Tuning a minibinder against a Pseudomonas kinase

The target is a serine/threonine-protein kinase from Pseudomonas, or possibly one domain of it.

Target sequence: MNIDIPGYDIEGEIGEGAMANVYLATQRSLERKVALKVMAAALAADPTFCERFLREGKTLARLSHPHTVTIHDIGNVGELYYMAMEYLPNGTLKERIAAGLSPEQGLIYIRQIASALGYAHGLGLVHRDVKPANILFRADGTAVLSDFGIAKSLDDRTQFTQAGFAVGTPSYMSPEQARG

The site centres on a target helix running from about Pro103 to His121, together with nearby residues such as Ile97 and the stretch from Val126 to Ile135. The binder has 68 residues and meets this surface with its second and third helices and the loop between them.

Starting binder: MSEEEKQFKELVKAVKKRFKEEGIDYSPSLEEAVDEAASLAVKVGILNVELSIDEVTETFVEAIKKEQ

Modelled complex:
């Protein structure tokens, strides 16, 4: 896939997903490495996803906490929607679990992420996909929560019904509802 | 019920009880923070080794309370 976002030199893909791909890039103006999250082209035709992507970035930009990822910028060039984030090349918690994680190290990381979750939820923000793969590390070994989901107000439920969507849309199934 | 689901429910119940005892309102946003932290603890597997529910509960209460 050819990605051309002004101000960024794409160096390679470092993550691939159904919703977005993540690239290592250099931000030219500051000569710094960033993780550049680019929304999948198939989703760019849907204004609802585009609006959610931009809102996610603006919401995440409000976070200022040792254990939450830093957002540098969000925007679009035509149908290319992107988010420039702090580059954290020190692996994931999933990889550390697979490599062998002591109980003491596990508790340290869990404490750090619980602090991040308390902070984010105190601001009314919800991370919808907390899992070891979404926990990265800074060079000093501190855990960092990334990939926050769309913020959701409890008051917005009454405005759902105008869309007329078919029953059974998978995007509304929570992990707890899959238990049985 | 799976062992993971049992651990999750026990941990959430313990943390909620501790917040009640300290007089902290268990708002929907706090409940979601606790649920997500507990889910992560279960996924990491720390309760399957030398750590008890009480130790993880205390860790969560202290960490989340400081941010409220």
């Amino acid at each position: 896939m050819n990605i051309d976002i002004p101000g960024y030199d794409i160096e390679g893909e470092i993550g691939e997903g159904a919703m977005a791909n993540v690239y290592l890039a250099t931000q030219r103006s500051l000569e710094r490495k960033v993780a550049l999250k680019v929304m999948a082209a198939a989703l760019a035709a849907d204004p609802t996803f585009c609006e959610r992507f931009l809102r996610e970035g603006k919401t995440l930009a409000r976070l200022s906490h040792p254990h939450t990822v830093t957002i540098h910028d969000i925007g679009n060039v035509g149908e290319l929607y992107y988010m420039a984030m702090e580059y954290l090349p020190n692996g994931t918690l999933k990889e550390r679990i697979a490599a062998g994680l002591s109980p003491e190290q596990g508790l340290i990381y869990i404490r750090q992420i619980a602090s991040a979750l308390g902070y984010a939820h105190g601001l009314g923000l919800v991370h919808r996909d907390v899992k070891p793969a979404n926990i990265l590390f800074r060079a000093d070994g501190t855990a960092v929560l990334s990939d926050f989901g769309i913020a959701k107000s409890l008051d917005d439920r009454t405005q759902f019904t105008q869309a007329g969507f078919a029953v059974g849309t998978p995007s509304y199934m929570s992990p707890e509802q899959a238990r049985g | 019920m799976s062992e993971e689901e049992k651990q999750f429910k026990e941990l959430v119940k313990a943390v909620k009880k501790r917040f009640k005892e300290e007089g902290i309102d268990y708002s929907p946003s706090l409940e979601e923070a606790v649920d997500e932290a507990a889910s992560l603890a279960v996924k990491v597997g720390i309760l399957n080794v030398e750590l008890s529910i009480d130790e993880v509960t205390e860790t969560f209460v202290e960490a989340i309370k400081k941010e409220q």

All structures and binding outcomes here are computed, not measured. Each candidate is built from the current lead, the best design so far, and compared with it.

What happens with I46V+N48S, in the binder's connecting loop? Predicted binding is improved. Ile46 lay against the target's Gly106 and Ile110, while the shorter Val46 keeps only Gly106 in this model. Asn48 had no lasting contact, and Ser48 grazes Pro103. Farther off, the binder's Ser29 and Leu30 gain hydrogen bonds to the target's His121, while Glu36 loses its bond to His121 and Lys43 its bond to the Val130 backbone. The binder may settle slightly differently, but neither replacement can be credited alone. Both are carried forward.

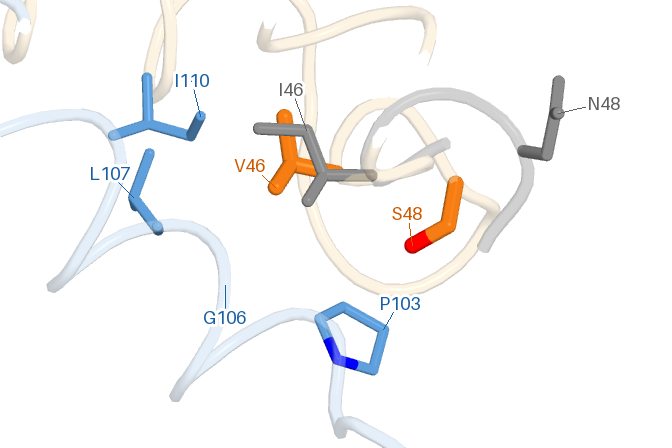
I46V+N48S near the target's Pro103, Gly106, Leu107 and Ile110, with old side chains gray, new ones orange and target residues blue. Throughout, dashed lines are the polar contacts of just the one model drawn; the text follows the consensus of the predictions, so the two can differ.

How does L51I, in the same loop, fare? It ranks better and joins the current lead. Leucine and isoleucine both rest on the target's Pro103 and Leu107, and elsewhere the binder's Ala37 and Val56 actually lose some packing. Isoleucine branches closer to the backbone and might suit this hydrophobic patch, but the contacts do not explain the gain.

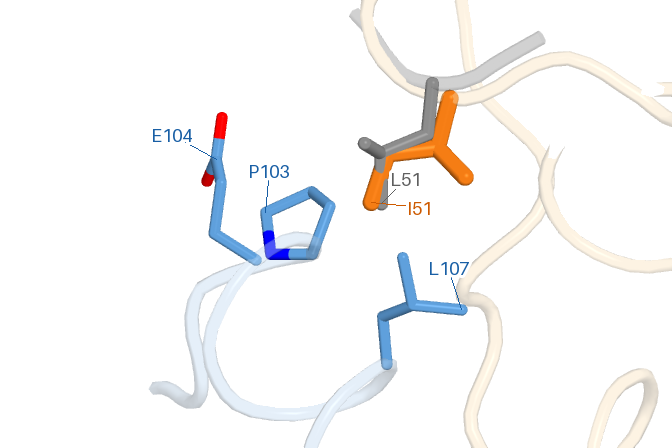
L51I beside the target's Pro103, Glu104 and Leu107.

Does E55T, in the binder's third helix, make a difference? Predicted binding is essentially unchanged, so the current lead stays. Glu55 has no steady partner on the target, and Thr55 only brushes Leu107. The position seems too peripheral for the lost charge to matter.

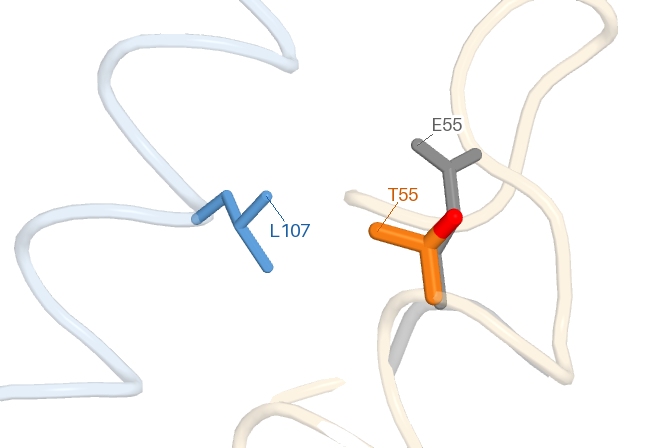
E55T with the target's Leu107.

What does A41G do in the binder's second helix? Predicted binding is far weaker, and alanine stays. Either residue makes only glancing contact with the target's Ile110, but the binder's Leu40 now loses Lys131 and Val46 loses Gly106. Glycine makes helices more flexible, so the alanine's methyl group probably helps hold its neighbours in position.

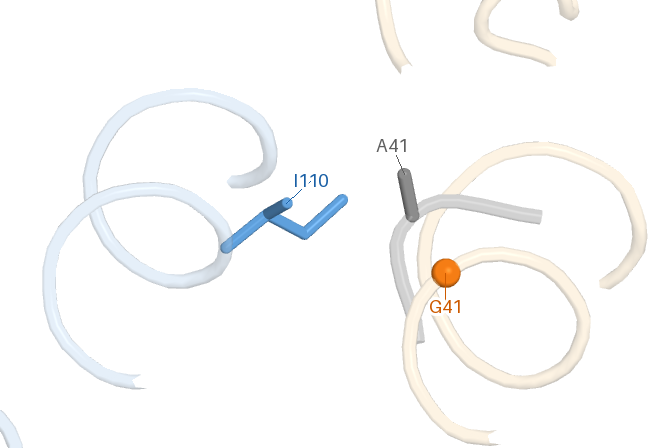
A41G with the target's Ile110.

How about F60H, in the third helix? This candidate ranks far worse and is dropped. Phe60 covers the target's Ile110 and Ala114. The histidine variant yields no reliable binding arrangement, so its contacts cannot be read. A smaller, polar ring is plausibly a poor match for this nonpolar surface.

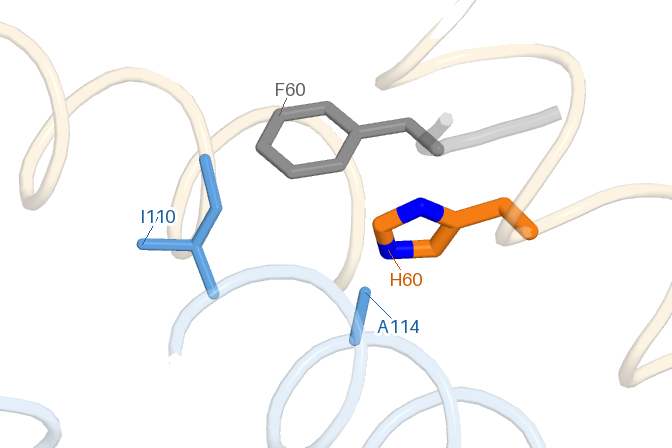
F60H overlaid on the earlier design's pose, with the target's Ile110 and Ala114.

What follows from E67S, near the binder's C-terminus? Predicted binding is about the same, and glutamate is kept. Glu67 hydrogen-bonds to the target's His65 and Ser115 and lies against Ser115, Gly118 and Tyr119. Ser67 keeps that packing and bonds instead to the backbone of Ser115 and Tyr119. One set of polar contacts appears to stand in for the other, with no need for a negative charge.

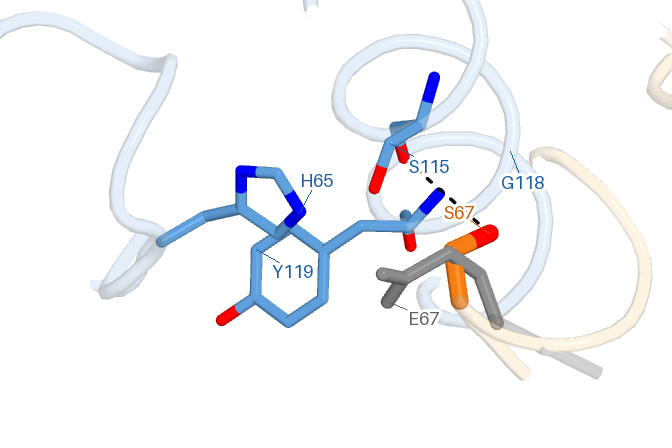
E67S among the target's His65, Ser115, Gly118 and Tyr119.

And E32Q, in the second helix? The candidate ranks level with the current lead and is not adopted. Both side chains lean on the target's Val126, and glutamine adds a hydrogen bond to the His127 backbone. An extra bond need not pay, perhaps because at an exposed edge it merely displaces a bond to water.

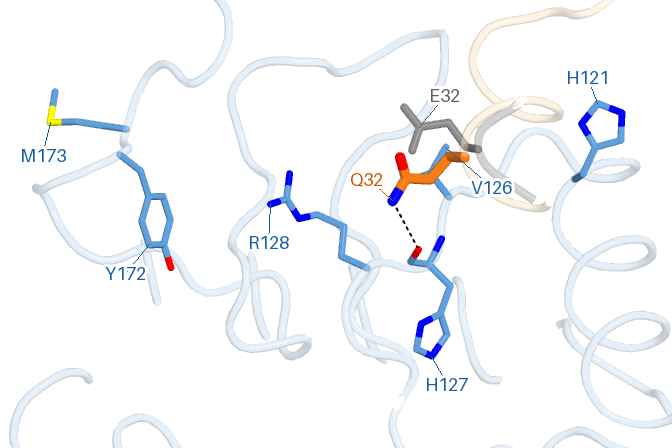
E32Q near the target's His121, Val126, His127, Arg128, Tyr172 and Met173.

What comes of reversing the neighbouring charge with E31K? Predicted binding hardly moves, and Glu31 remains. Neither glutamate nor lysine holds a contact with the target, which likely explains why the sign of the charge matters so little.

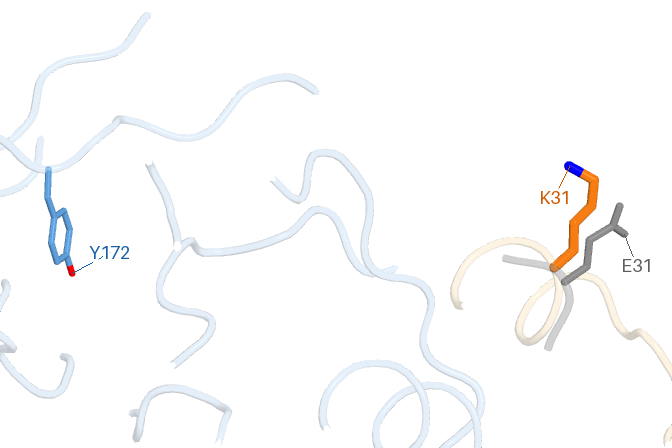
E31K with the target's Tyr172.

Where does V56S, in the third helix, leave the design? Predicted binding is sharply reduced, so valine is retained. Val56 lightly touches the target's Leu107 and Ile110, whereas Ser56 reaches only Leu107. The binder's Glu36 also loses His127. These changes look small for such a drop. Valine may support the hydrophobic core just behind the interface, where a hydroxyl group would be costly to bury.

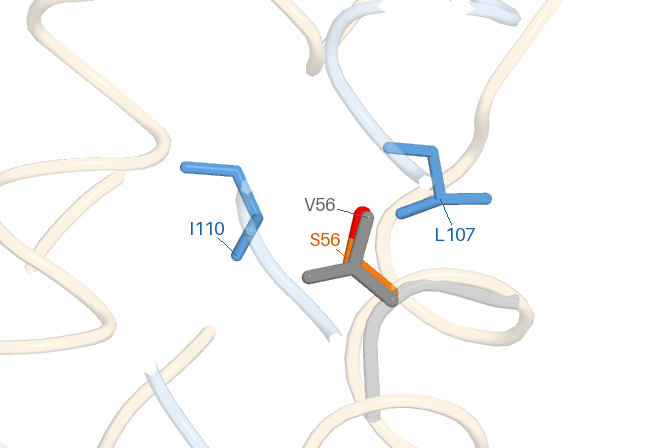
V56S beside the target's Leu107 and Ile110.

What is the effect of E32L+S39L, both in the second helix? The pair ranks about the same, and neither is kept. Leu32 sits on the target's Val126 as glutamate did, and position 39 stays clear of the target with either side chain. The binder's Ile64 loses Gly118. The added hydrophobic groups find no new partners, which may be why they bring no benefit.

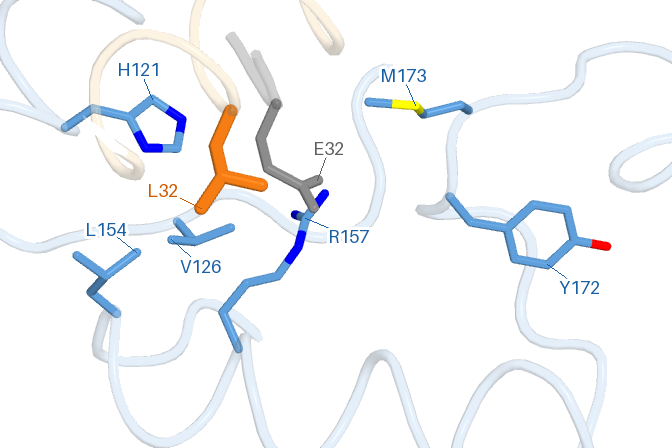
E32L near the target's His121, Val126, Leu154, Arg157, Tyr172 and Met173.

How does S29G+I64V compare, with one replacement in each contacting helix? It ranks much worse and is set aside. In the current lead, Ser29 only skims the target's His121, as does Gly29. Ile64 packs against Ala114 and Gly118, but Val64 just brushes Ala114, and the binder's Phe60 loses Ala114 too. Thinner packing there is a reasonable suspect, although glycine could also loosen the second helix, and the two effects cannot be separated.

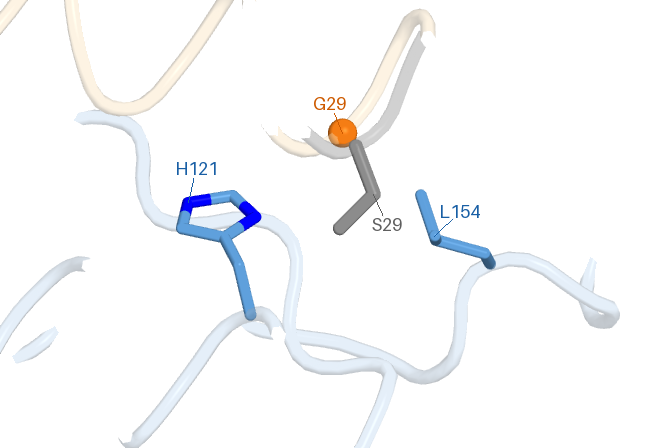
S29G with the target's His121 and Leu154.

What about A33V+I51L, which enlarges a second-helix residue and restores the loop's original leucine? Predicted binding is little changed, and the current lead stands. Val33 keeps alanine's contact with the target's Leu117 and adds His121, while position 51 still meets Pro103 and Leu107. The binder's Glu36 loses His127, and Ile64 loses Gly118. Since isoleucine earlier outranked leucine, valine may be offsetting a loss, but it is not tested alone.

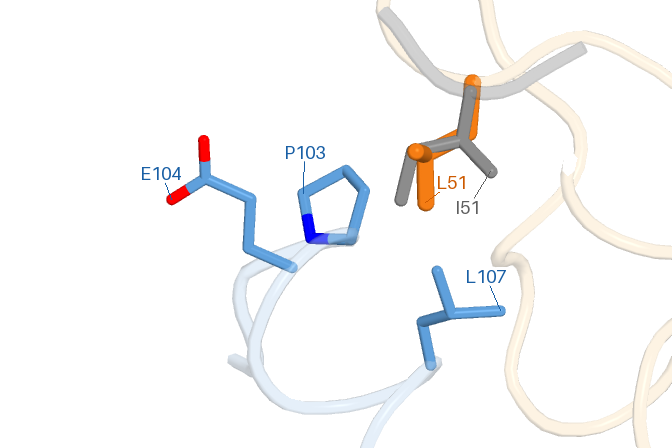
I51L beside the target's Pro103, Glu104 and Leu107.

Does E5L, in the binder's first helix, shift the result? The ranking is much the same, so Glu5 stays. Glutamate has no regular contact with the target, and leucine only grazes Met173, outside the main site. So light a touch probably buries too little surface to help.

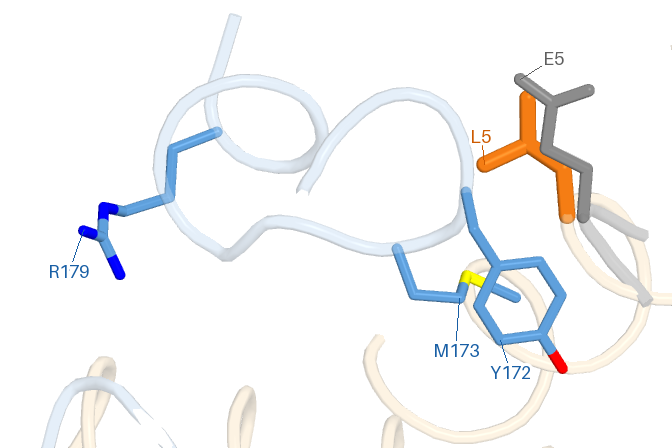
E5L near the target's Tyr172, Met173 and Arg179.

What happens to the end of the third helix with E67L? Predicted binding is much weaker, and the replacement is discarded. Leucine still touches the target's Ser115, but gives up glutamate's hydrogen bonds to His65 and Ser115 and its packing with Gly118 and Tyr119. The binder's Ile64 also slips off Gly118. Given that serine was tolerated, the position seems to need hydrogen bonding more than size or charge.

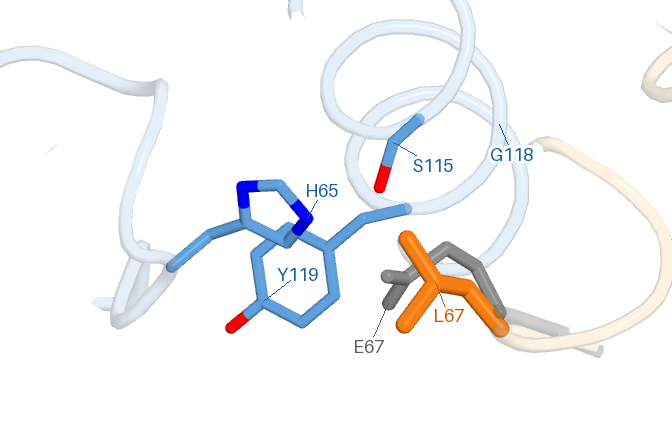
E67L among the target's His65, Ser115, Gly118 and Tyr119.

How does I64K, one helical turn earlier, turn out? Predicted binding is greatly reduced, and isoleucine is kept. Ile64 covers the target's Ala114 and Gly118, whereas Lys64 makes no stable contact, and the binder's Glu67 loses Gly118. New contacts from Ser29, Glu36 and Ala37 in the second helix do not compensate. The small target residues likely leave a hollow that suits a bulky nonpolar group, in line with the drop seen when Val64 was present.

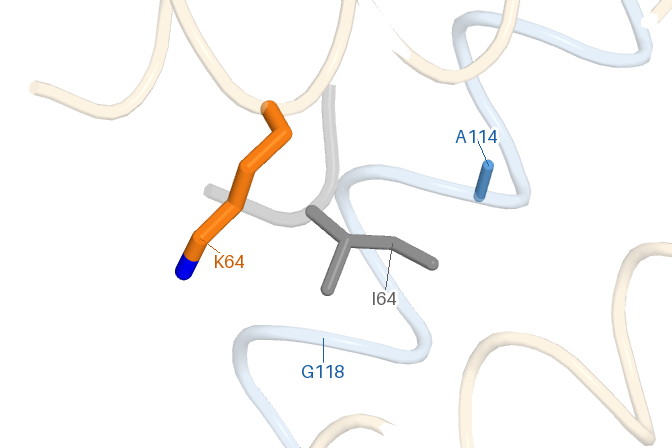
I64K with the target's Ala114 and Gly118.

The best design overall carries I46V+N48S+L51I. It ranks better than the starting binder, and its interface is predicted with confidence.

Final binder: MSEEEKQFKELVKAVKKRFKEEGIDYSPSLEEAVDEAASLAVKVGVLSVEISIDEVTETFVEAIKKEQ

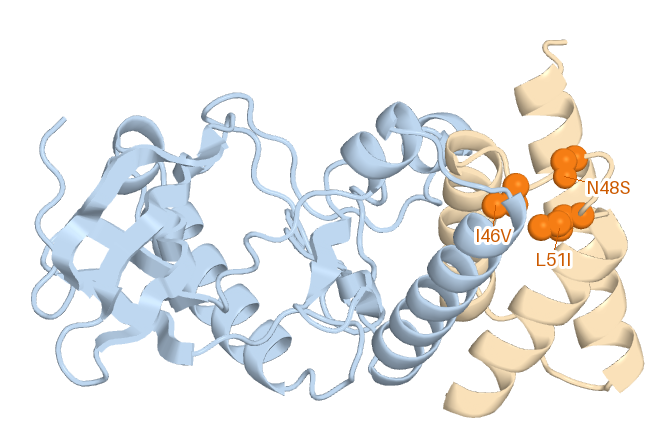
The final complex, with the target pale blue, the binder pale orange and side chains that differ from the start shown as orange spheres.

For this target, the predictions favor a hydrophobic strip along its helix, finished with a polar residue. The binder's Phe60 covers Ile110 and Ala114, and Ile64 covers Ala114 and Gly118; both appear to need large nonpolar side chains. Position 67 favors a hydrogen-bonding residue, glutamate or serine, near Ser115 and Tyr119. In the loop, the favored combination is Val46, Ser48 and Ile51, with Val46 on Gly106 and Ile110 in the final model and Ile51 on Pro103 and Leu107. Leu40 also sits centrally, among the target's Ile110, Ile113, Val130, Pro132 and Ile135, with Glu36 and Val44 on either side, though none of these binder positions is varied.

The predictions argue against histidine at binder position 60, lysine at 64, leucine at 67 and the S29G+I64V pair. They also favor keeping Ala41 and Val56, which matter despite making little direct contact. Changing charge or adding hydrophobic bulk at the outlying positions 5, 31, 32, 39 and 55 brings no predicted gain.